Biochemist: How does a nanobody grip a surface made of exposed strand backbone, aromatic rings and scattered charges, where any polar group it buries needs a partner to replace water? The target is a Streptomyces protein of peptidase inhibitor family I36.

Target sequence: MRVQLATLGSAAALVLALGTASAQPASAAPAAGWDRCPNGYFCIFDGVDGNGTIAWFRSGSPDLRGQSMDNRTSSYWNRNGDQWALYDGYNYGSGCFTVHSGARANLPSRFPSLDNVFSSLQKGGCG

Starting nanobody: QVQLVETGGGLVQAGGSLRLSCVASGGTDSIYAIGWFRQAPGKERDFVAGIEWSDGSTYYQDSVKGRFTISRDNAKNTVYLQMNSLKPEDTAVYYCKADVYVDRRYYRFGYVWGRGTLVTVSS

Folding the sequences together gives this model.
Amino acid sequence: MRVQLATLGSAAALVLALGTASAQPASAAPAAGWDRCPNGYFCIFDGVDGNGTIAWFRSGSPDLRGQSMDNRTSSYWNRNGDQWALYDGYNYGSGCFTVHSGARANLPSRFPSLDNVFSSLQKGGCG
Amino acid sequence: QVQLVETGGGLVQAGGSLRLSCVASGGTDSIYAIGWFRQAPGKERDFVAGIEWSDGSTYYQDSVKGRFTISRDNAKNTVYLQMNSLKPEDTAVYYCKADVYVDRRYYRFGYVWGRGTLVTVSS
């Protein structure tokens, strides 16, 4: 077992590790991106393919600065049973974009003008 | 402008099936997505199923997965909701909604609702 502070890395996660730097099977690590999203939640990520900083919600946030995700969303996965509304402005203001139950996307490729623009979100679709 | 008309509602026994139709007309080139919603007495309107116009991607609320199927007939500008294994809890007025582009570049939409069609599932 390895325990050390993973402050050397580029990753946003702090990892305590002791021991050797021996690799675990390297091919297993990339699959964890999207799967960090818990079932029953709406998830946002600051990287594509479910990578980077994650935040998840059951009801919403009027201000994504509270989750350190303001203007940082680049992918999402709605594992919640309802539609969700994502807003350009704080407090459910400005433009509104609906994410259907089960929907998952990378914003830069699918909806490029929506990459890094959301500042609030809540359960329940737009309109 | 886009107009939506729902048909196919009615009375059906529990365990039965029903197919709803949503016929879109006027400005249908501007449709991004069509969805079905339902409102039971005393409850808020809930999402049921949706289909994106461009690639046919479909979405379902968890409570209807495996029982309901949304589909589209491009030639008729019609979206169907096939409802199987119906339960008394499915009793509601079913509404069709279109998300219609107002600005494609920025993914901004207006919303158009149909008048609704009543589905009653008796036990």
């Amino acid at each position: 077992m390895r325990v050390q502070l993973a402050t050397l890395g580029s990753a946003a996660a702090l990892v305590l590790a002791l021991g050797t730097a021996s690799a675990q099977p390297a091919s297993a690590a990339p699959a964890a991106g999207w799967d960090r999203c818990p079932n029953g939640y709406f998830c946002i990520f600051d990287g594509v393919d479910g990578n980077g900083t994650i935040a998840w919600f059951r009801s919403g946030s009027p201000d994504l600065r509270g989750q350190s995700m303001d203007n940082r969303t680049s992918s999402y996965w709605n594992r919640n049973g309802d539609q969700w509304a994502l807003y350009d402005g704080y407090n459910y203001g400005s433009g509104c974009f609906t994410v259907h139950s089960g929907a998952r996307a990378n914003l830069p490729s699918r909806f490029p003008s929506l990459d890094n623009v959301f500042s609030s979100l809540q359960k329940g679709g737009c309109g | 402008q886009v107009q939506l008309v729902e048909t196919g509602g009615g009375l059906v026994q529990a365990g039965g099936s029903l197919r709803l139709s949503c016929v879109a007309s006027g400005g249908t080139d501007s449709i991004y997505a069509i969805g079905w919603f339902r409102q039971a007495p005393g409850k808020e309107r809930d999402f049921v199923a949706g289909i994106e116009w461009s690639d046919g991607s479909t979405y379902y609320q968890d409570s209807v997965k495996g029982r309901f199927t949304i589909s589209r007939d491009n030639a008729k500008n019609t979206v169907y909701l096939q409802m199987n294994s119906l339960k008394p809890e499915d009793t509601a007025v079913y509404y069709c909604k279109a998300d219609v582009y107002v600005d494609r570049r920025y993914y901004r939409f207006g919303y158009v609702w149909g008048r609704g069609t009543l589905v009653t599932v008796s036990s």

Structural biologist: All structures and outcomes here are computed, not measured. Numbering runs sequentially along each chain, not by an antibody scheme. Initially, the binder's CDR3 lies over the target's F97 and reaches its C-terminal C126 and G127, while CDR2 meets the target's H100 and R110. Each mutant is compared with the reference, the best design so far.

Biochemist: Is there any binding benefit from R108→Y in CDR3?

Structural biologist: None; it's a large predicted liability. The arginine forms a salt bridge with the target's D88 and lies against G95. The mutant has no reliable pose, so its contacts are unknown, though this starting design may depend on that charge pair.

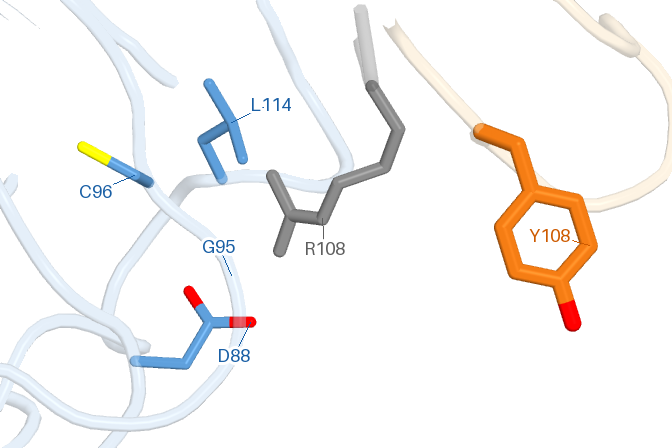
R108→Y overlaid on the earlier pose near target D88 and G95, with the old side chain gray, the new one orange and target residues blue. In every panel, a dashed line is a polar contact in that particular model; some don't hold up in repeat predictions, and the text doesn't count them.

Biochemist: Does Y111→D, also in CDR3, bring about stronger binding?

Structural biologist: No, predicted binding weakens greatly. The tyrosine rests on the target's C126 and G127. With aspartate, no trustworthy pose emerges to explain the loss.

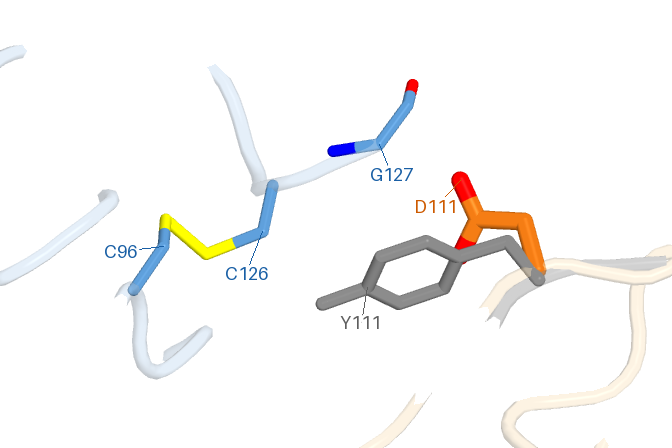
Y111→D overlaid on the earlier pose near target C126 and G127.

Biochemist: Is R104→Y a neutral change?

Structural biologist: No, it's predicted to be highly detrimental. This CDR3 arginine has no steady target contact and the mutant's placement is uncertain, so contacts offer no explanation.

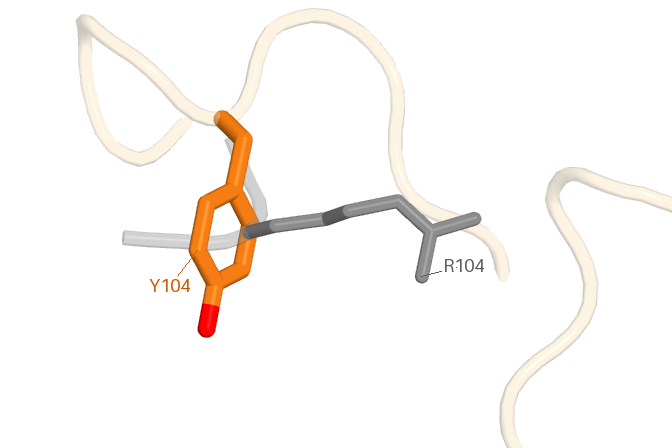
R104→Y overlaid on the earlier pose, with no target residue close enough to draw.

Biochemist: Should Y111→F keep, gain or lose binding?

Structural biologist: It's likely to lose binding. The ring that meets the target's C126 and G127 gives up only its hydroxyl, yet the pose becomes unreliable. A polar group may matter here.

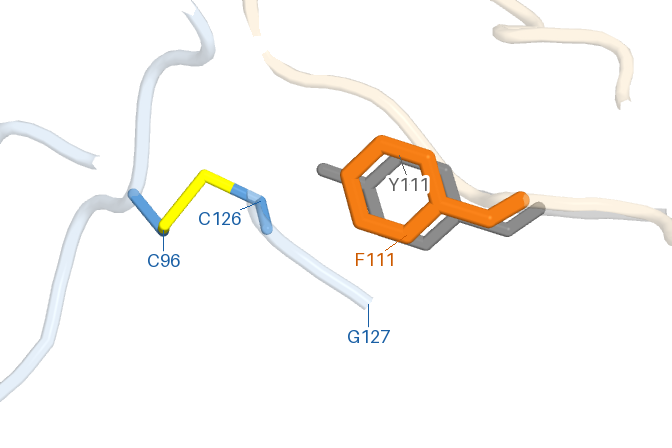
Y111→F near target C96, C126 and G127.

Biochemist: Any benefit from Y106→R + G110→R in CDR3?

Structural biologist: Yes, a large predicted benefit, making this the reference. The tyrosine leans on the target's S113, whereas its replacement only grazes S113 and L114. Binder position 110 has no steady contact before or after. Contacts don't explain the gain, and neither arginine can take sole credit.

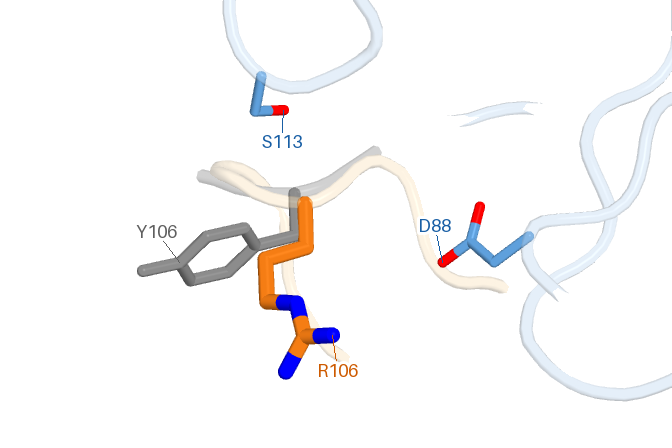
Y106→R near target D88 and S113.

Biochemist: Does S54→R + Y111→D strengthen binding?

Structural biologist: No, binding is predicted to weaken. Position 54 in CDR2 stays clear of the target. D111 hydrogen-bonds to the backbone of the target's G127 but gives up tyrosine's contact with C126, and the binder's K97 switches its hydrogen bond from C126 to the target's Q83. New hydrogen bonds need not mean a net gain.

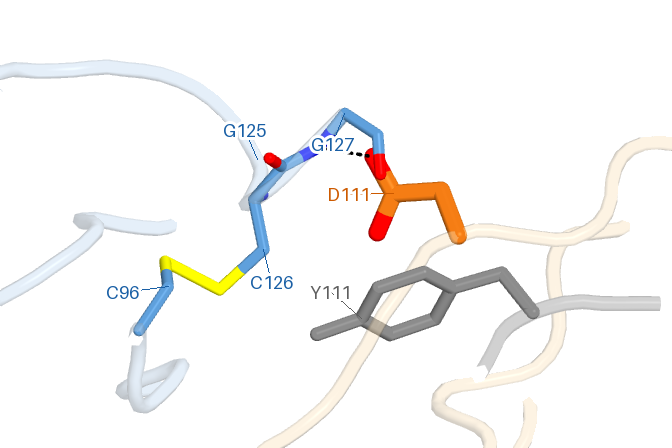
Y111→D near target G125, C126 and G127.

Biochemist: Is G50→V + Y111→D neutral?

Structural biologist: No, it's beneficial in the prediction, and becomes the reference. In CDR2, valine reaches the target's H100, which glycine doesn't. The pose shifts, and D111 lies along the target's G125 to G127, hydrogen-bonding to the backbone of C126 and G127. Valine may help seat the binder in a way that suits aspartate, but its contribution isn't isolated.

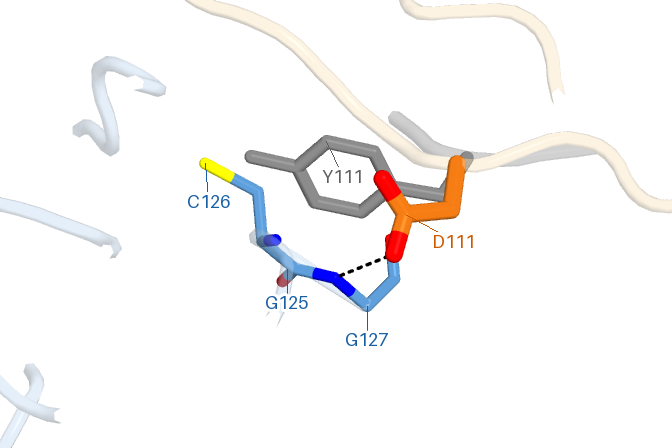
Y111→D near target G125, C126 and G127, with the old binder overlaid on the new pose.

Biochemist: What should I expect from V50→L + R108→S?

Structural biologist: A likely loss of binding. Leucine still meets the target's H100, but serine forfeits the D88 salt bridge and only brushes G95 and C96. Lost coverage there is a plausible cause, though the larger leucine may contribute.

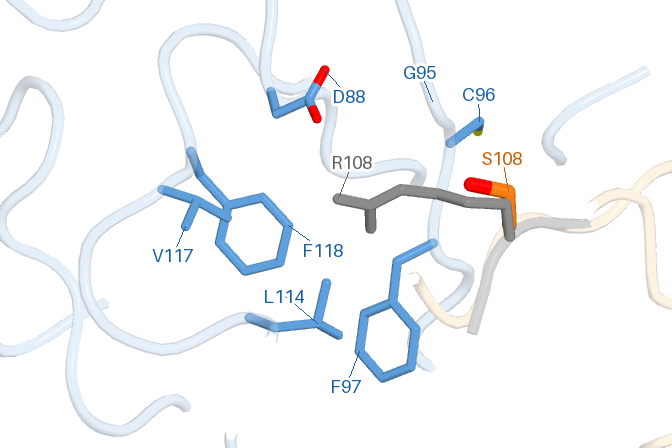
R108→S near target D88, G95 and C96.

Biochemist: Does Y59→N in CDR2 offer any benefit?

Structural biologist: No predicted benefit, no harm, so the reference stays. Tyrosine covers the target's G102 and A103, while asparagine just skims S101 and G102. That ring seems dispensable in this design.

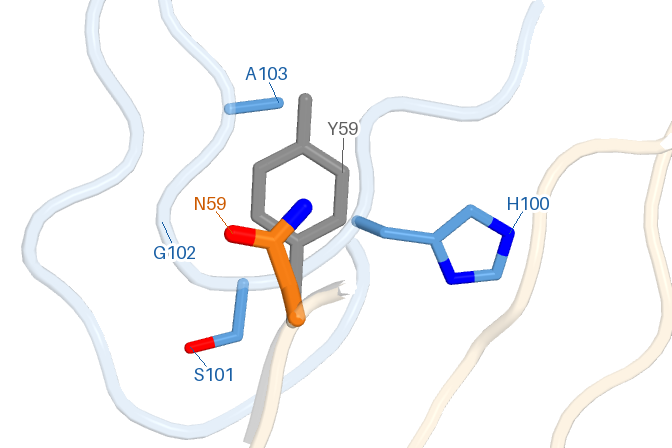
Y59→N near target S101, G102 and A103.

Biochemist: Does V50→A + F109→S make binding stronger?

Structural biologist: No, it's expected to be much weaker. Alanine still touches the target's H100. In CDR3, serine keeps the backbone-to-backbone hydrogen bond with the target's C96 but loses phenylalanine's contact with F97 and T98. Backbone pairing probably needs nonpolar cover beside it, although both side chains shrink together.

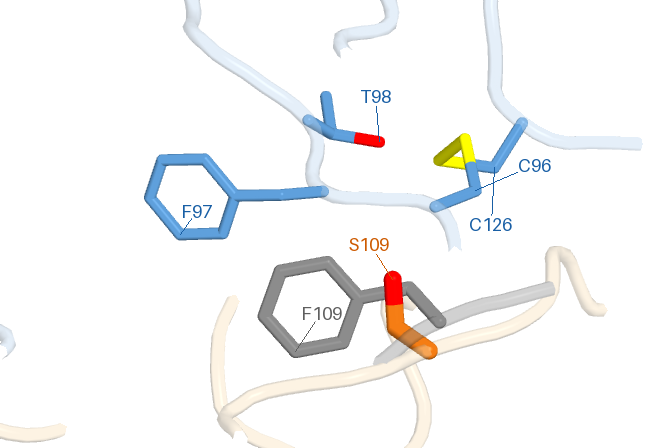
F109→S near target C96, F97 and T98.

Biochemist: Is E52→Q + S57→N in CDR2 neutral?

Structural biologist: Yes, predicted to be neutral, and it isn't kept. Glutamate's salt bridge to the target's R110 fades to a glancing contact, and position 57 remains uninvolved. That bridge may add little, as is common when water competes for both charges.

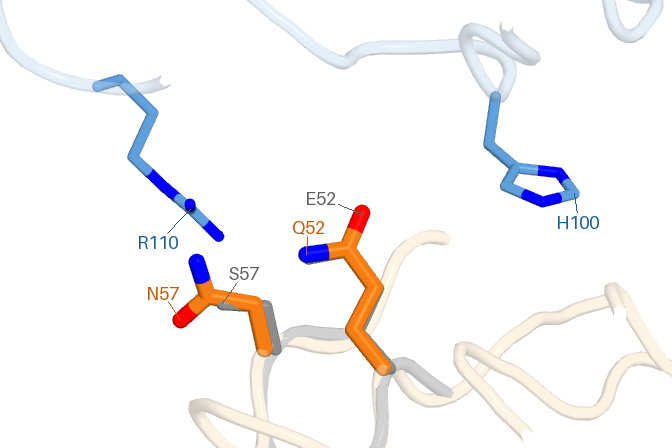
E52→Q + S57→N near target H100 and R110.

Biochemist: Will F109→L keep, gain or lose binding?

Structural biologist: It's likely to gain, and is the new reference. Leucine preserves the backbone bond to the target's C96 and the contacts with F97 and T98. The binder's Y32, in CDR1, now reaches F97 too, although D111 loses its hydrogen bond to C126. I infer that a smaller hydrophobic side chain lets neighbors close in.

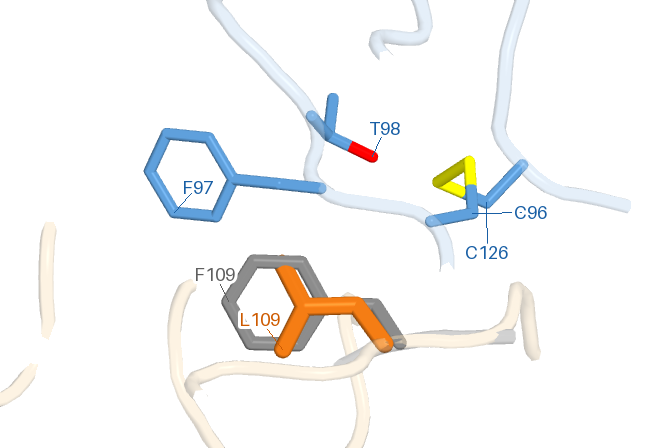
F109→L near target C96, F97 and T98.

Biochemist: Any benefit from D55→Y + R108→T?

Structural biologist: Neither benefit nor harm is predicted, so the reference stands. In CDR2, aspartate's salt bridge to the target's R110 gives way to ring contact with it. Threonine loses the D88 bridge but stays against G95. Neither bridge appears essential here, though the mutations could offset each other.

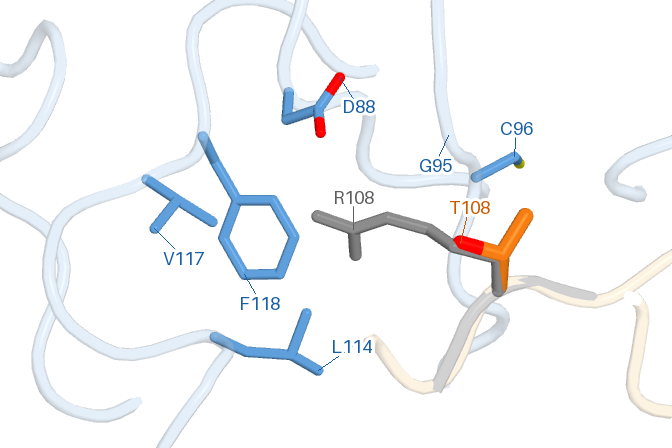
R108→T near target D88, G95 and L114.

Biochemist: Does D99→E + R108→Y bring about stronger binding?

Structural biologist: Yes, stronger binding is predicted, and both carry forward. In CDR3, the longer glutamate keeps aspartate's contact with the target's T98 and hydrogen bond to H100, and also lies against H100. The binder's E52 and Y59 join it there. Y108 replaces the D88 salt bridge with a hydrogen bond and covers D88, G95 and L114. Alone, R108→Y is a large predicted liability in the starting design, so its effect apparently depends on E99 or the earlier mutations.

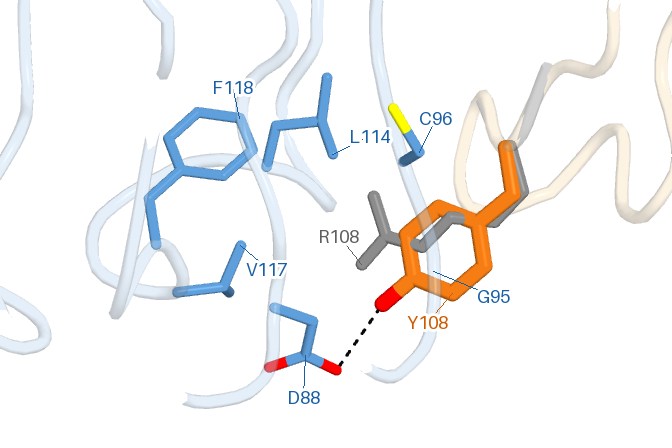
R108→Y near target D88, G95 and L114.

Biochemist: Is V50→G + Y108→R neutral?

Structural biologist: No, the predicted damage is large. Glycine scarcely reaches the target's H100, and arginine regains the D88 bridge but loses L114. The binder's E52 leaves H100 and, along with D55, pairs with the target's R110. These salt bridges apparently can't make up for the lost close fit, though the two reversions share the blame.

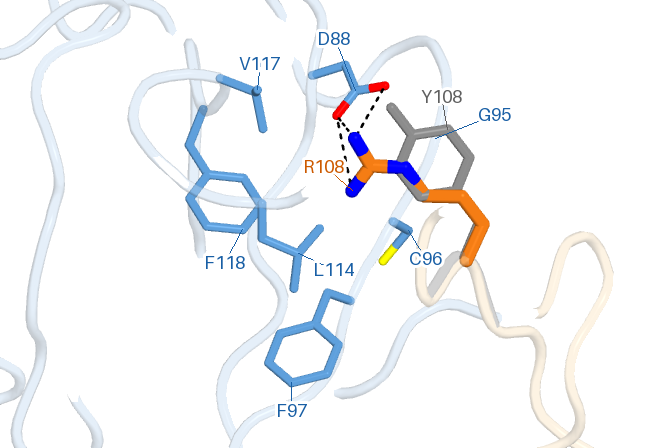
Y108→R near target D88, G95 and L114.

Biochemist: What is expected of L109→F + R110→P in the binder?

Structural biologist: A large loss of binding, with no dependable pose. L109 pairs with the target's C96 and touches F97, while the binder's R110 only grazes C126 and G127. Proline could distort the neighboring backbone pairing, but phenylalanine is already the less favored residue at 109.

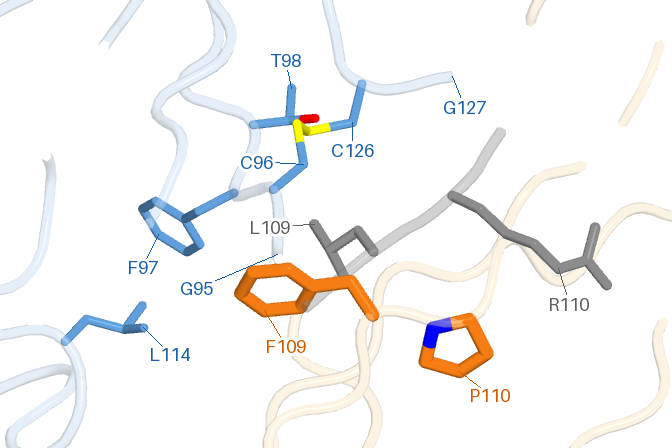
L109→F + R110→P near target C96, F97, C126 and G127.

Biochemist: Any benefit from E99→P + L109→F?

Structural biologist: None; it's a severe predicted liability. Proline loses glutamate's hold on the target's H100 and hardly meets T98. Phenylalanine keeps the C96 bond and covers F97 and T98, but the binder's Y32 leaves F97, and E52 loses its hydrogen bond to H100. Either mutation could contribute.

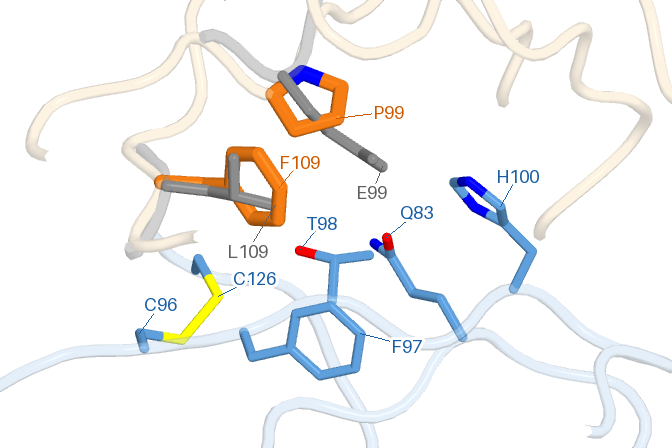
E99→P + L109→F near target F97, T98 and H100.

Biochemist: Which design comes out best overall?

Structural biologist: The one carrying G50→V + D99→E + Y106→R + R108→Y + F109→L + G110→R + Y111→D. It has a confidently modelled interface and is predicted to bind far better than the start.

Final nanobody: QVQLVETGGGLVQAGGSLRLSCVASGGTDSIYAIGWFRQAPGKERDFVAVIEWSDGSTYYQDSVKGRFTISRDNAKNTVYLQMNSLKPEDTAVYYCKAEVYVDRRRYYLRDVWGRGTLVTVSS

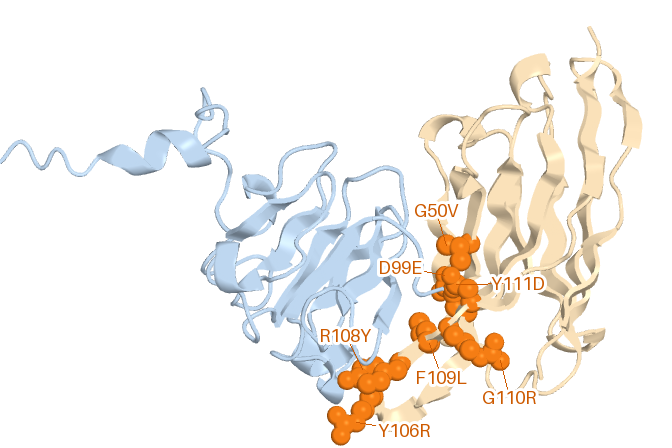
The final complex, with the target pale blue, the binder pale orange and side chains that differ from the start as orange spheres.

Biochemist: So what does this target want from a binder?

Structural biologist: The predictions favor nonpolar cover over its F97, F111 and L114, supplied by the binder's Y32, Y107, Y108 and L109. Position 109 should pair its backbone with the target's C96 and carry leucine in preference to phenylalanine. Around the target's H100, they favor a compact hydrophobic valine at 50 and a hydrogen-bonding glutamate at 99. Tyrosine at 108, facing the target's D88, and aspartate at 111, facing G127, are favored only in combination with other mutations. The arginines at binder positions 106 and 110 help as a pair, for unclear reasons, while 52, 57 and 59 look tolerant where tested.

The predictions discourage replacing the binder's R104 with tyrosine, and combinations that shrink 50 and 109 or put proline at 99 or 110. Above all, they argue against trading close fit for extra salt bridges.